A binder for this site on a bacterial DUF4180 domain-containing protein has to cover a patch of leucine, alanine and aromatic side chains while accommodating the acidic residues around it. Nonpolar surface gains from being buried, but a carboxylate taken out of water needs a polar partner.

Target sequence: MPIEELHGVRVDLLDVDGPTIATDDDTSDLIGGAWSSRAALIAIPVERLDERFFDLSSGFAGEVLGKLGKYRLRIAIIGDVSEHIAANDAFDAFVWETNRGDAAWFVPDAEALAAKLADRARR

Starting minibinder, 75 residues: RSERRKAALRAVIALFRRYRARARRAGDRESLRRLFEEFRREAREIFRRRAGEPSPNDLAFVDFLWNTHVFAPRQ

Structure prediction before any mutation:
Amino acid sequence: MPIEELHGVRVDLLDVDGPTIATDDDTSDLIGGAWSSRAALIAIPVERLDERFFDLSSGFAGEVLGKLGKYRLRIAIIGDVSEHIAANDAFDAFVWETNRGDAAWFVPDAEALAAKLADRARR
Amino acid sequence: RSERRKAALRAVIALFRRYRARARRAGDRESLRRLFEEFRREAREIFRRRAGEPSPNDLAFVDFLWNTHVFAPRQ
Repeated sequence: MPIEELHGVRVDLLDVDGPTIATDDDTSDLIGGAWSSRAALIAIPVERLDERFFDLSSGFAGEVLGKLGKYRLRIAIIGDVSEHIAANDAFDAFVWETNRGDAAWFVPDAEALAAKLADRARR
Repeated sequence: RSERRKAALRAVIALFRRYRARARRAGDRESLRRLFEEFRREAREIFRRRAGEPSPNDLAFVDFLWNTHVFAPRQ
């Protein structure tokens, strides 16, 4: 259960080794874990996400991100999504717009997440 | 062809930002539903004018903008 505080934000940094997040129950489990540890942000390695997450027409990414957002949790997706961006202009546009906000971010690694949080703290 | 599609996606994002501002001021669930339906309708028209009939991924992108950003935590 690696809870870290990065620039004033309590982060639930999920382990790369764990079950695939694929169902609504899995999303509910993430919310419960974050609530128990008083995390404000959940960092999810790309390896933990079902492949449907990267197929926007599946609806899965919208369900996961929308549900976490309704519970006022910020989200970071950690890992390499460059192949998905190259393959799909709509996913590319989504990542671009989403990274400009504060609700969810796509970052390559935990160091990049920390840098992003540091940048937002200076605003 | 690819540039027209990218321009359509950018136009949909700009449209979304205007609807997000209105949605944040909406006082009830029915008003939010109507705004979402208006946003989706206008976004589809942008695709049709600029890039052609929207694909399933284009429609999913429109829904994702709303679902991810309308209810996101504010700082």

All structures and outcomes here were computed rather than measured, with each effect judged from how a predicted interface was rated.

At the start, binder helix 1 laid L9 against target D89, A90 and A93, and I13 against target W96 and E97. Its R5 and R17 formed salt bridges with target D89 and E97, respectively. From binder helix 3, A60, F61 and F64 covered the patch around target L56 and F94, while N57 hydrogen-bonded to the target backbone. Each round changed the best binder so far, called the reference.

Round 1 made F64W and F71I in helix 3, and computed binding went up sharply. Binder F64 had touched target L56, G59, A61, G62 and F94; the larger tryptophan lay against F94 and E97 in a shifted pose. Position 71 lost its contact with target K70, while binder N57 gained a hydrogen bond to target D55 and binder K6 reached target D89. The new seating may explain the gain, though neither change was tested alone. This became the reference.

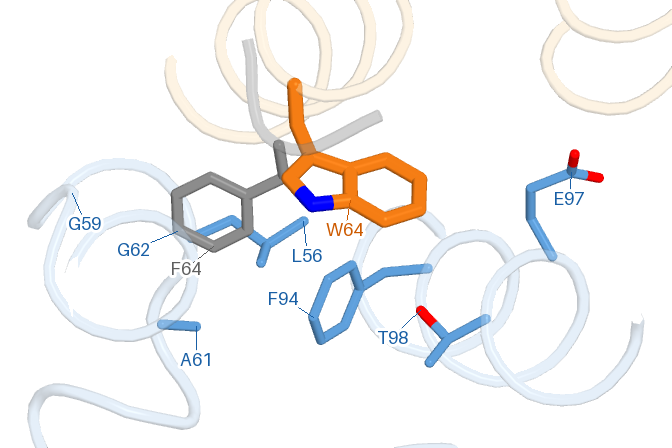
F64W near target L56, F94 and E97, with the old side chain gray, the new one orange and target residues blue. Only one of the repeated predictions is pictured each time, with dashes for its possible hydrogen bonds; the text counts only contacts that most of the models share.

Round 2 tried K6T, L9K and I13L in helix 1 and ranked far lower. No reliable pose emerged. Binder L9 had covered target A90 and A93, a nonpolar surface that probably suits lysine poorly, but the other changes may share the blame.

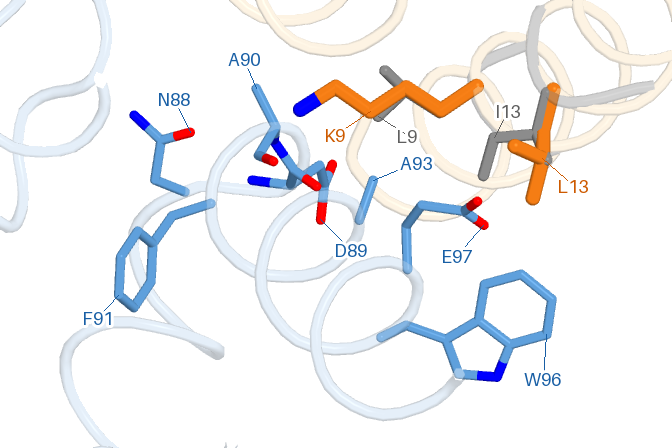
L9K and I13L overlaid on the reference pose, near target A90, A93 and W96.

With N57D, W64F and P73Y, round 3 came out far behind in the prediction. Aspartate replaced the hydrogen bond to target D55 with a nearby like charge, a plausible penalty. Binder F64 recovered its original contacts, and Y73 only grazed target D102.

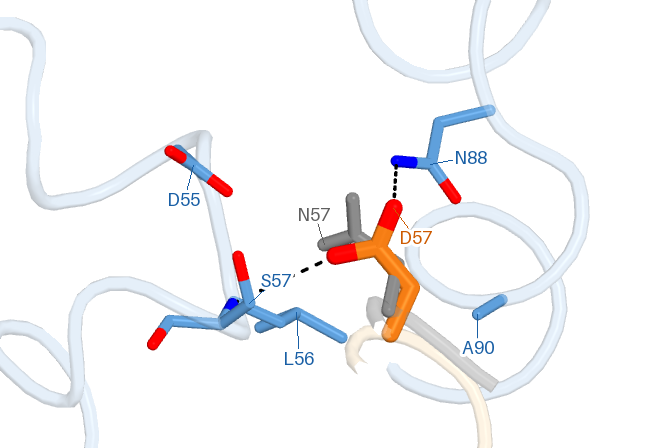
N57D beside target D55, S57 and N88.

Round 4 combined S2D, D58G and F61Y, and computed binding fell steeply. The binder could not be placed with confidence. Its F61 had nestled among target L56, A93 and F94, where a tyrosine hydroxyl might lack a partner; S2D also risked repulsion from target D89.

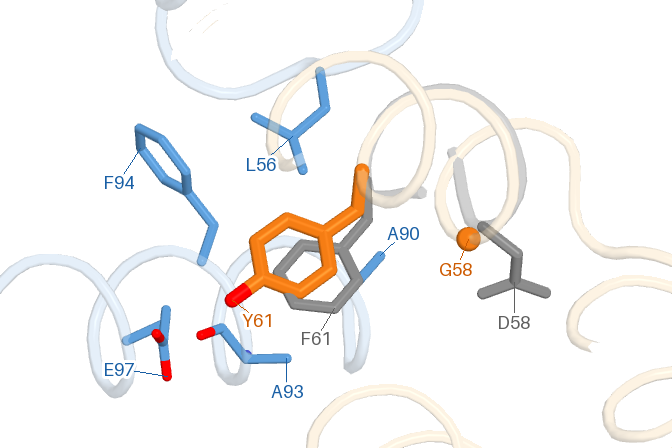
F61Y and D58G overlaid on the reference pose, near target L56, A90 and F94.

S2R and A11E, in round 5, left the ranking about level. Binder R2 lay against target D89 and hydrogen-bonded to the backbone of target A86, while E11 stayed off the interface. The added contacts brought no clear benefit, and neither change was kept.

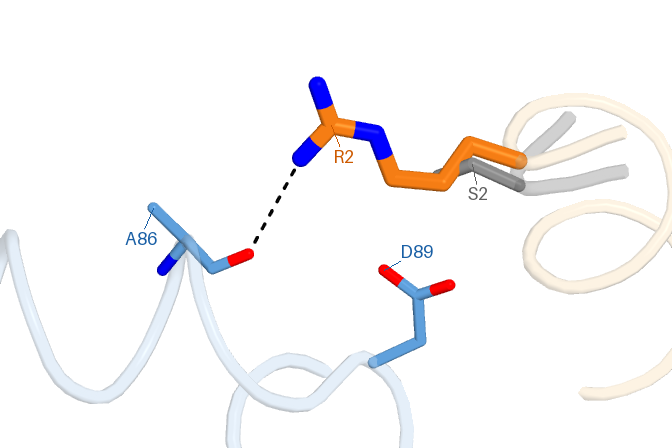
S2R with target A86 and D89.

Round 6 introduced S2F, R5M and N57D and ranked much lower. Binder positions 2 and 5 kept similar contacts with target D89, though K6 lost its own. D57 hydrogen-bonded to target S57 and N88 but again sat near target D55, suggesting that repulsion outweighed those bonds.

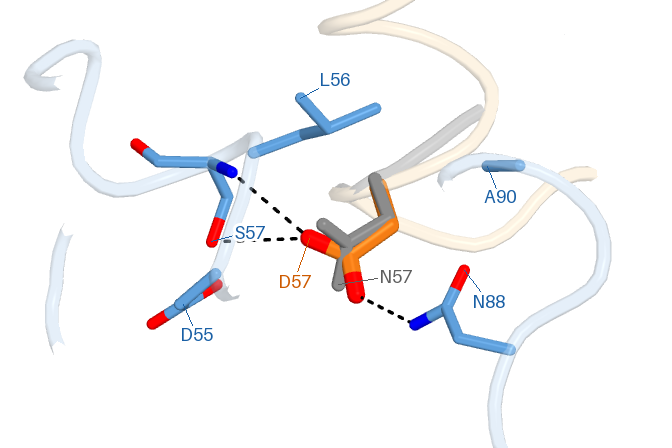
N57D among target D55, L56, S57 and N88.

In round 7, N57Y and A60S sent computed binding far down. With no dependable pose, the cause is uncertain. Tyrosine may be too bulky for the polar niche by target D55, and serine put a hydroxyl where alanine had met target L56.

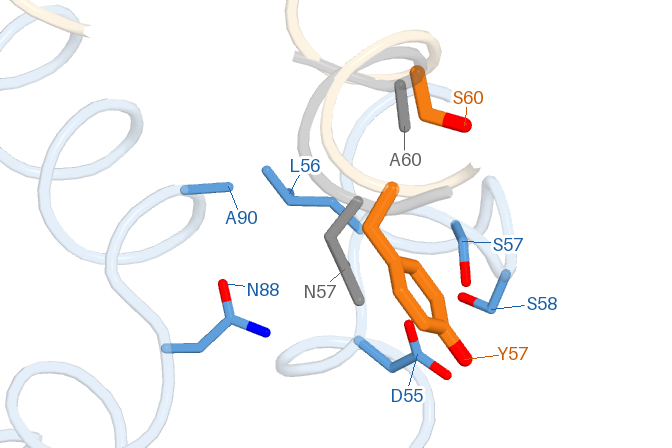
N57Y and A60S overlaid on the reference pose, near target D55, L56 and N88.

Round 8, with S2K, I13W and P56Y, also fell far behind in the prediction. No convincing arrangement was found. Binder I13 had fitted against target W96 and E97, where tryptophan could be crowded, and replacing binder P56 may have disturbed the start of helix 3.

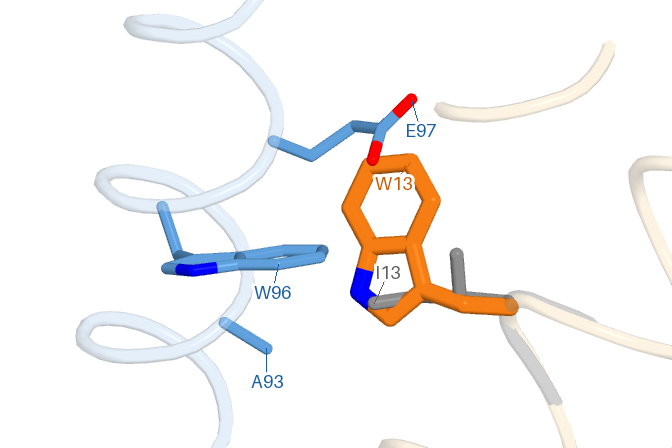
I13W overlaid on the reference pose, beside target A93, W96 and E97.

K6R, F61V and H69F ranked far lower in round 9. The pose was again unresolved. Valine is probably too short to fill the space that binder F61 occupied between target L56 and F94, although its effect was not isolated.

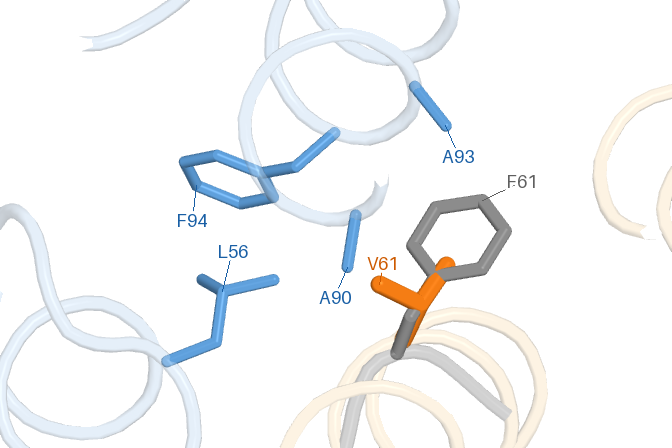
F61V overlaid on the reference pose, among target L56, A93 and F94.

Round 10 made N57Q, H69R and A72R, and computed binding went down. Binder Q57 kept hydrogen bonds to target D55 and the L56 backbone but not to the S57 backbone. Binder R69 gained a salt bridge with target E97, and R72 found no lasting partner. These contacts do not readily explain the decline.

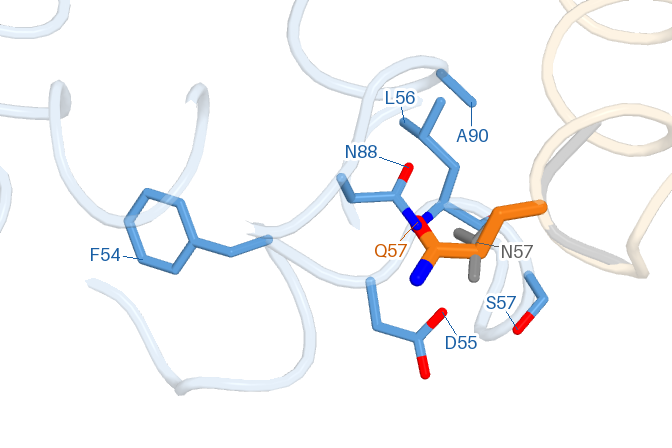
N57Q near target D55, L56, S57 and N88.

Round 11 brought A11E, F47L and H69K and roughly tied with the reference, which was retained. Binder K69 formed a salt bridge with target E97, binder L9 slipped off target A90, and positions 11 and 47 stayed clear of the target. A salt bridge often barely repays the cost of displacing water, which may apply here.

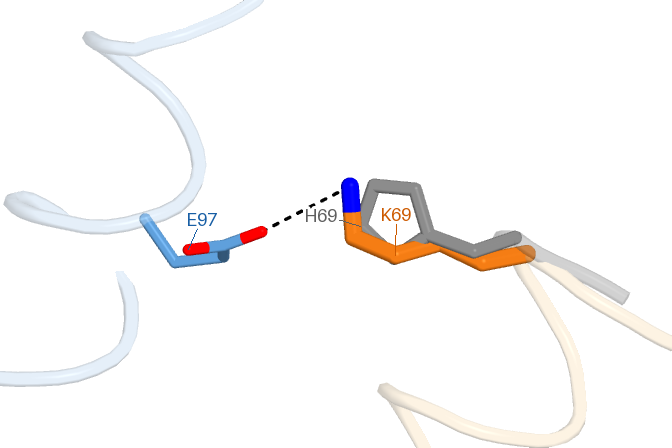
H69K beside target E97.

F61L and H69D put round 12 far behind in the prediction. Leucine kept contact with target F94 but lost L56 and A93, while binder D69 brought a like charge near target E97. Binder N57 also lost its hydrogen bond to target D55. Both thinner packing and repulsion are plausible causes.

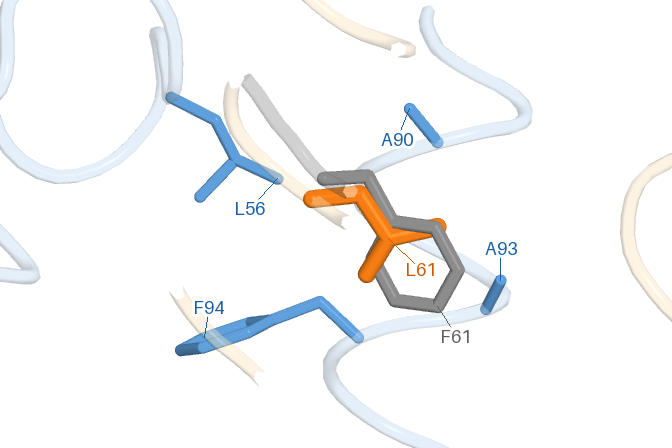
F61L among target L56, A93 and F94.

Round 13 combined R33L, N57Q and T68F and ranked higher. Binder T68 had made no stable contact, whereas phenylalanine reached target L65 and A103, plausibly extending the buried nonpolar surface. Binder Q57 rested against target D55 and N88 and still bonded to the L56 backbone; L33, in binder helix 2, lay off the interface. All three changes entered the reference.

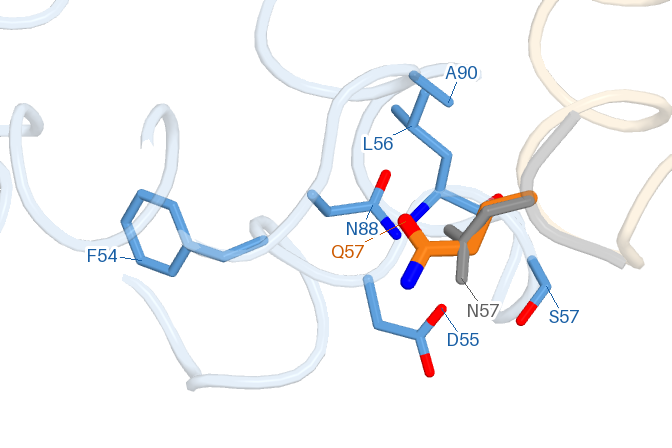
N57Q with target D55, L56 and N88.

Round 14 tried R1S, R20E and R29Y, and computed binding went up. None of these positions held a target contact before or after. Elsewhere, binder H69 gained a hydrogen bond to target E97, and F68 lost touch with target A103. The effect was presumably indirect, and this design became the reference.

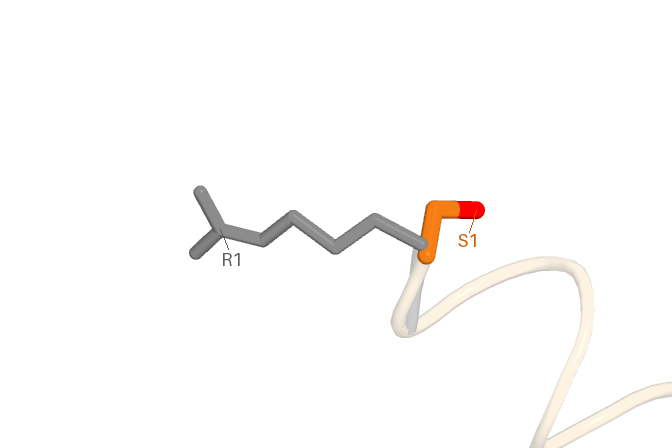
R1S, with no target residue close enough to be drawn.

In round 15, K6R and D58L ranked much lower. Binder position 6 left target D89 for a salt bridge with target D92, and binder L58 settled against D89. Binder S2 lost its hydrogen bond to that aspartate, L9 left target A90, and Q57 no longer packed against target D55. The new pairing apparently could not offset these disruptions.

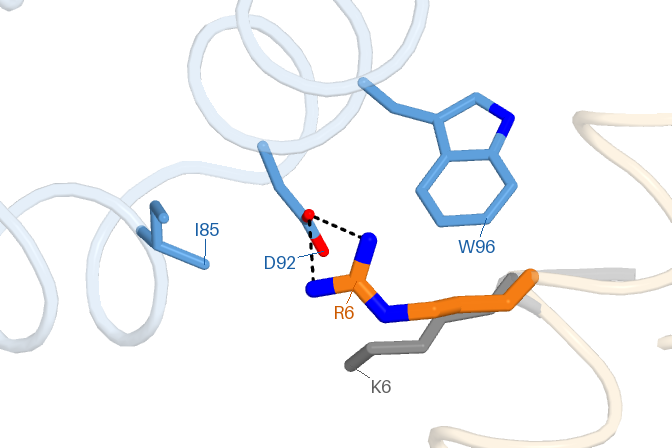
K6R near target I85, D92 and W96, with the old binder overlaid on the new pose.

Computed binding held steady with Y19F, Y29E and R44V in round 16. These positions in binder helices 1 and 2 remained outside the interface, and the changes were not carried forward.

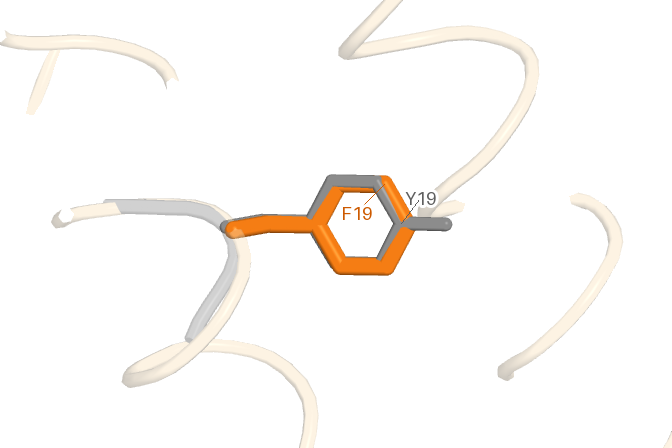
Y19F, with no target residue near enough to show.

Round 17 made E3R, E37A and Q57N and came out about even, leaving the reference in place. Only position 57 touched the target, where asparagine gave up target D55 but regained the S57 backbone. Either amide seems acceptable, which hints that N57Q drove neither round 10 nor round 13.

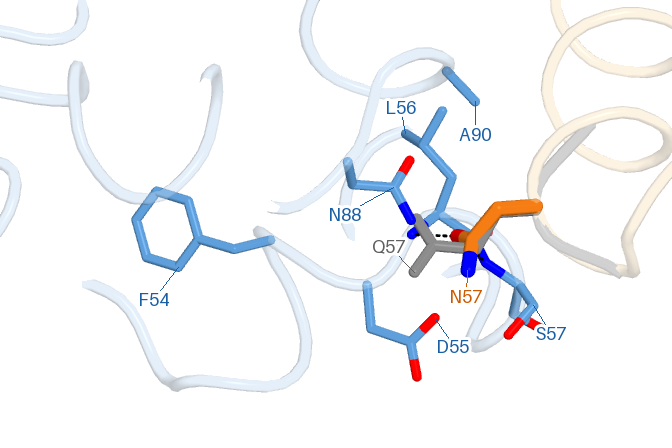
Q57N beside target D55, L56, S57 and N88.

With L9T, I13K and R17K in round 18, computed binding dropped sharply. Binder T9 retained only target A93, K13 retained only target W96, and K17 lost the salt bridge with target E97. Polar replacements for the aliphatic pair, together with lysine's shorter reach than arginine, probably loosened helix 1 from the site.

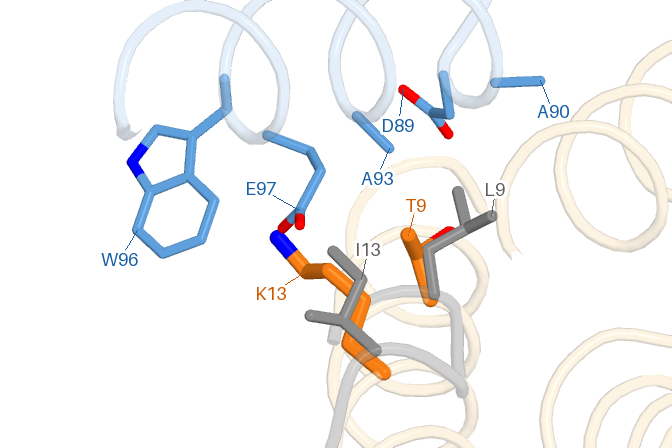
L9T and I13K near target A90, A93, W96 and E97.

The best design was the one from round 14, which ranked far higher than the start and had a confidently predicted interface. It carried R1S, R20E, R29Y, R33L, N57Q, F64W, T68F and F71I.

Final sequence: SSERRKAALRAVIALFRRYEARARRAGDYESLLRLFEEFRREAREIFRRRAGEPSPQDLAFVDWLWNFHVIAPRQ

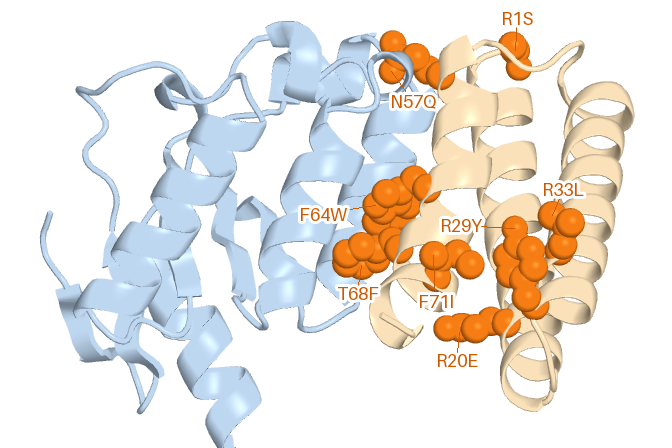
The whole final complex, with the target pale blue, the binder pale orange and side chains that differ from the start as orange spheres.

The predictions favored an aromatic face on binder helix 3: F61 against target L56, A93 and F94, W64 against target F94 and E97, and F68 against target L65, with the small A60 alongside. They also favored a neutral amide at binder position 57, beside target D55 and N88. On binder helix 1, they favored keeping aliphatic L9 and I13 over target A93 and W96, with R17 paired to target E97 and polar side chains around target D89.

Because changes came in groups, the warnings are inferences. The predictions argued against acids facing target D55 or E97, polar residues at binder positions 9, 13 and 60, bulky rings at 13 or 57, and smaller or hydroxyl-bearing replacements for F61. Extra salt bridges to the acidic rim brought no evident gain in computed binding.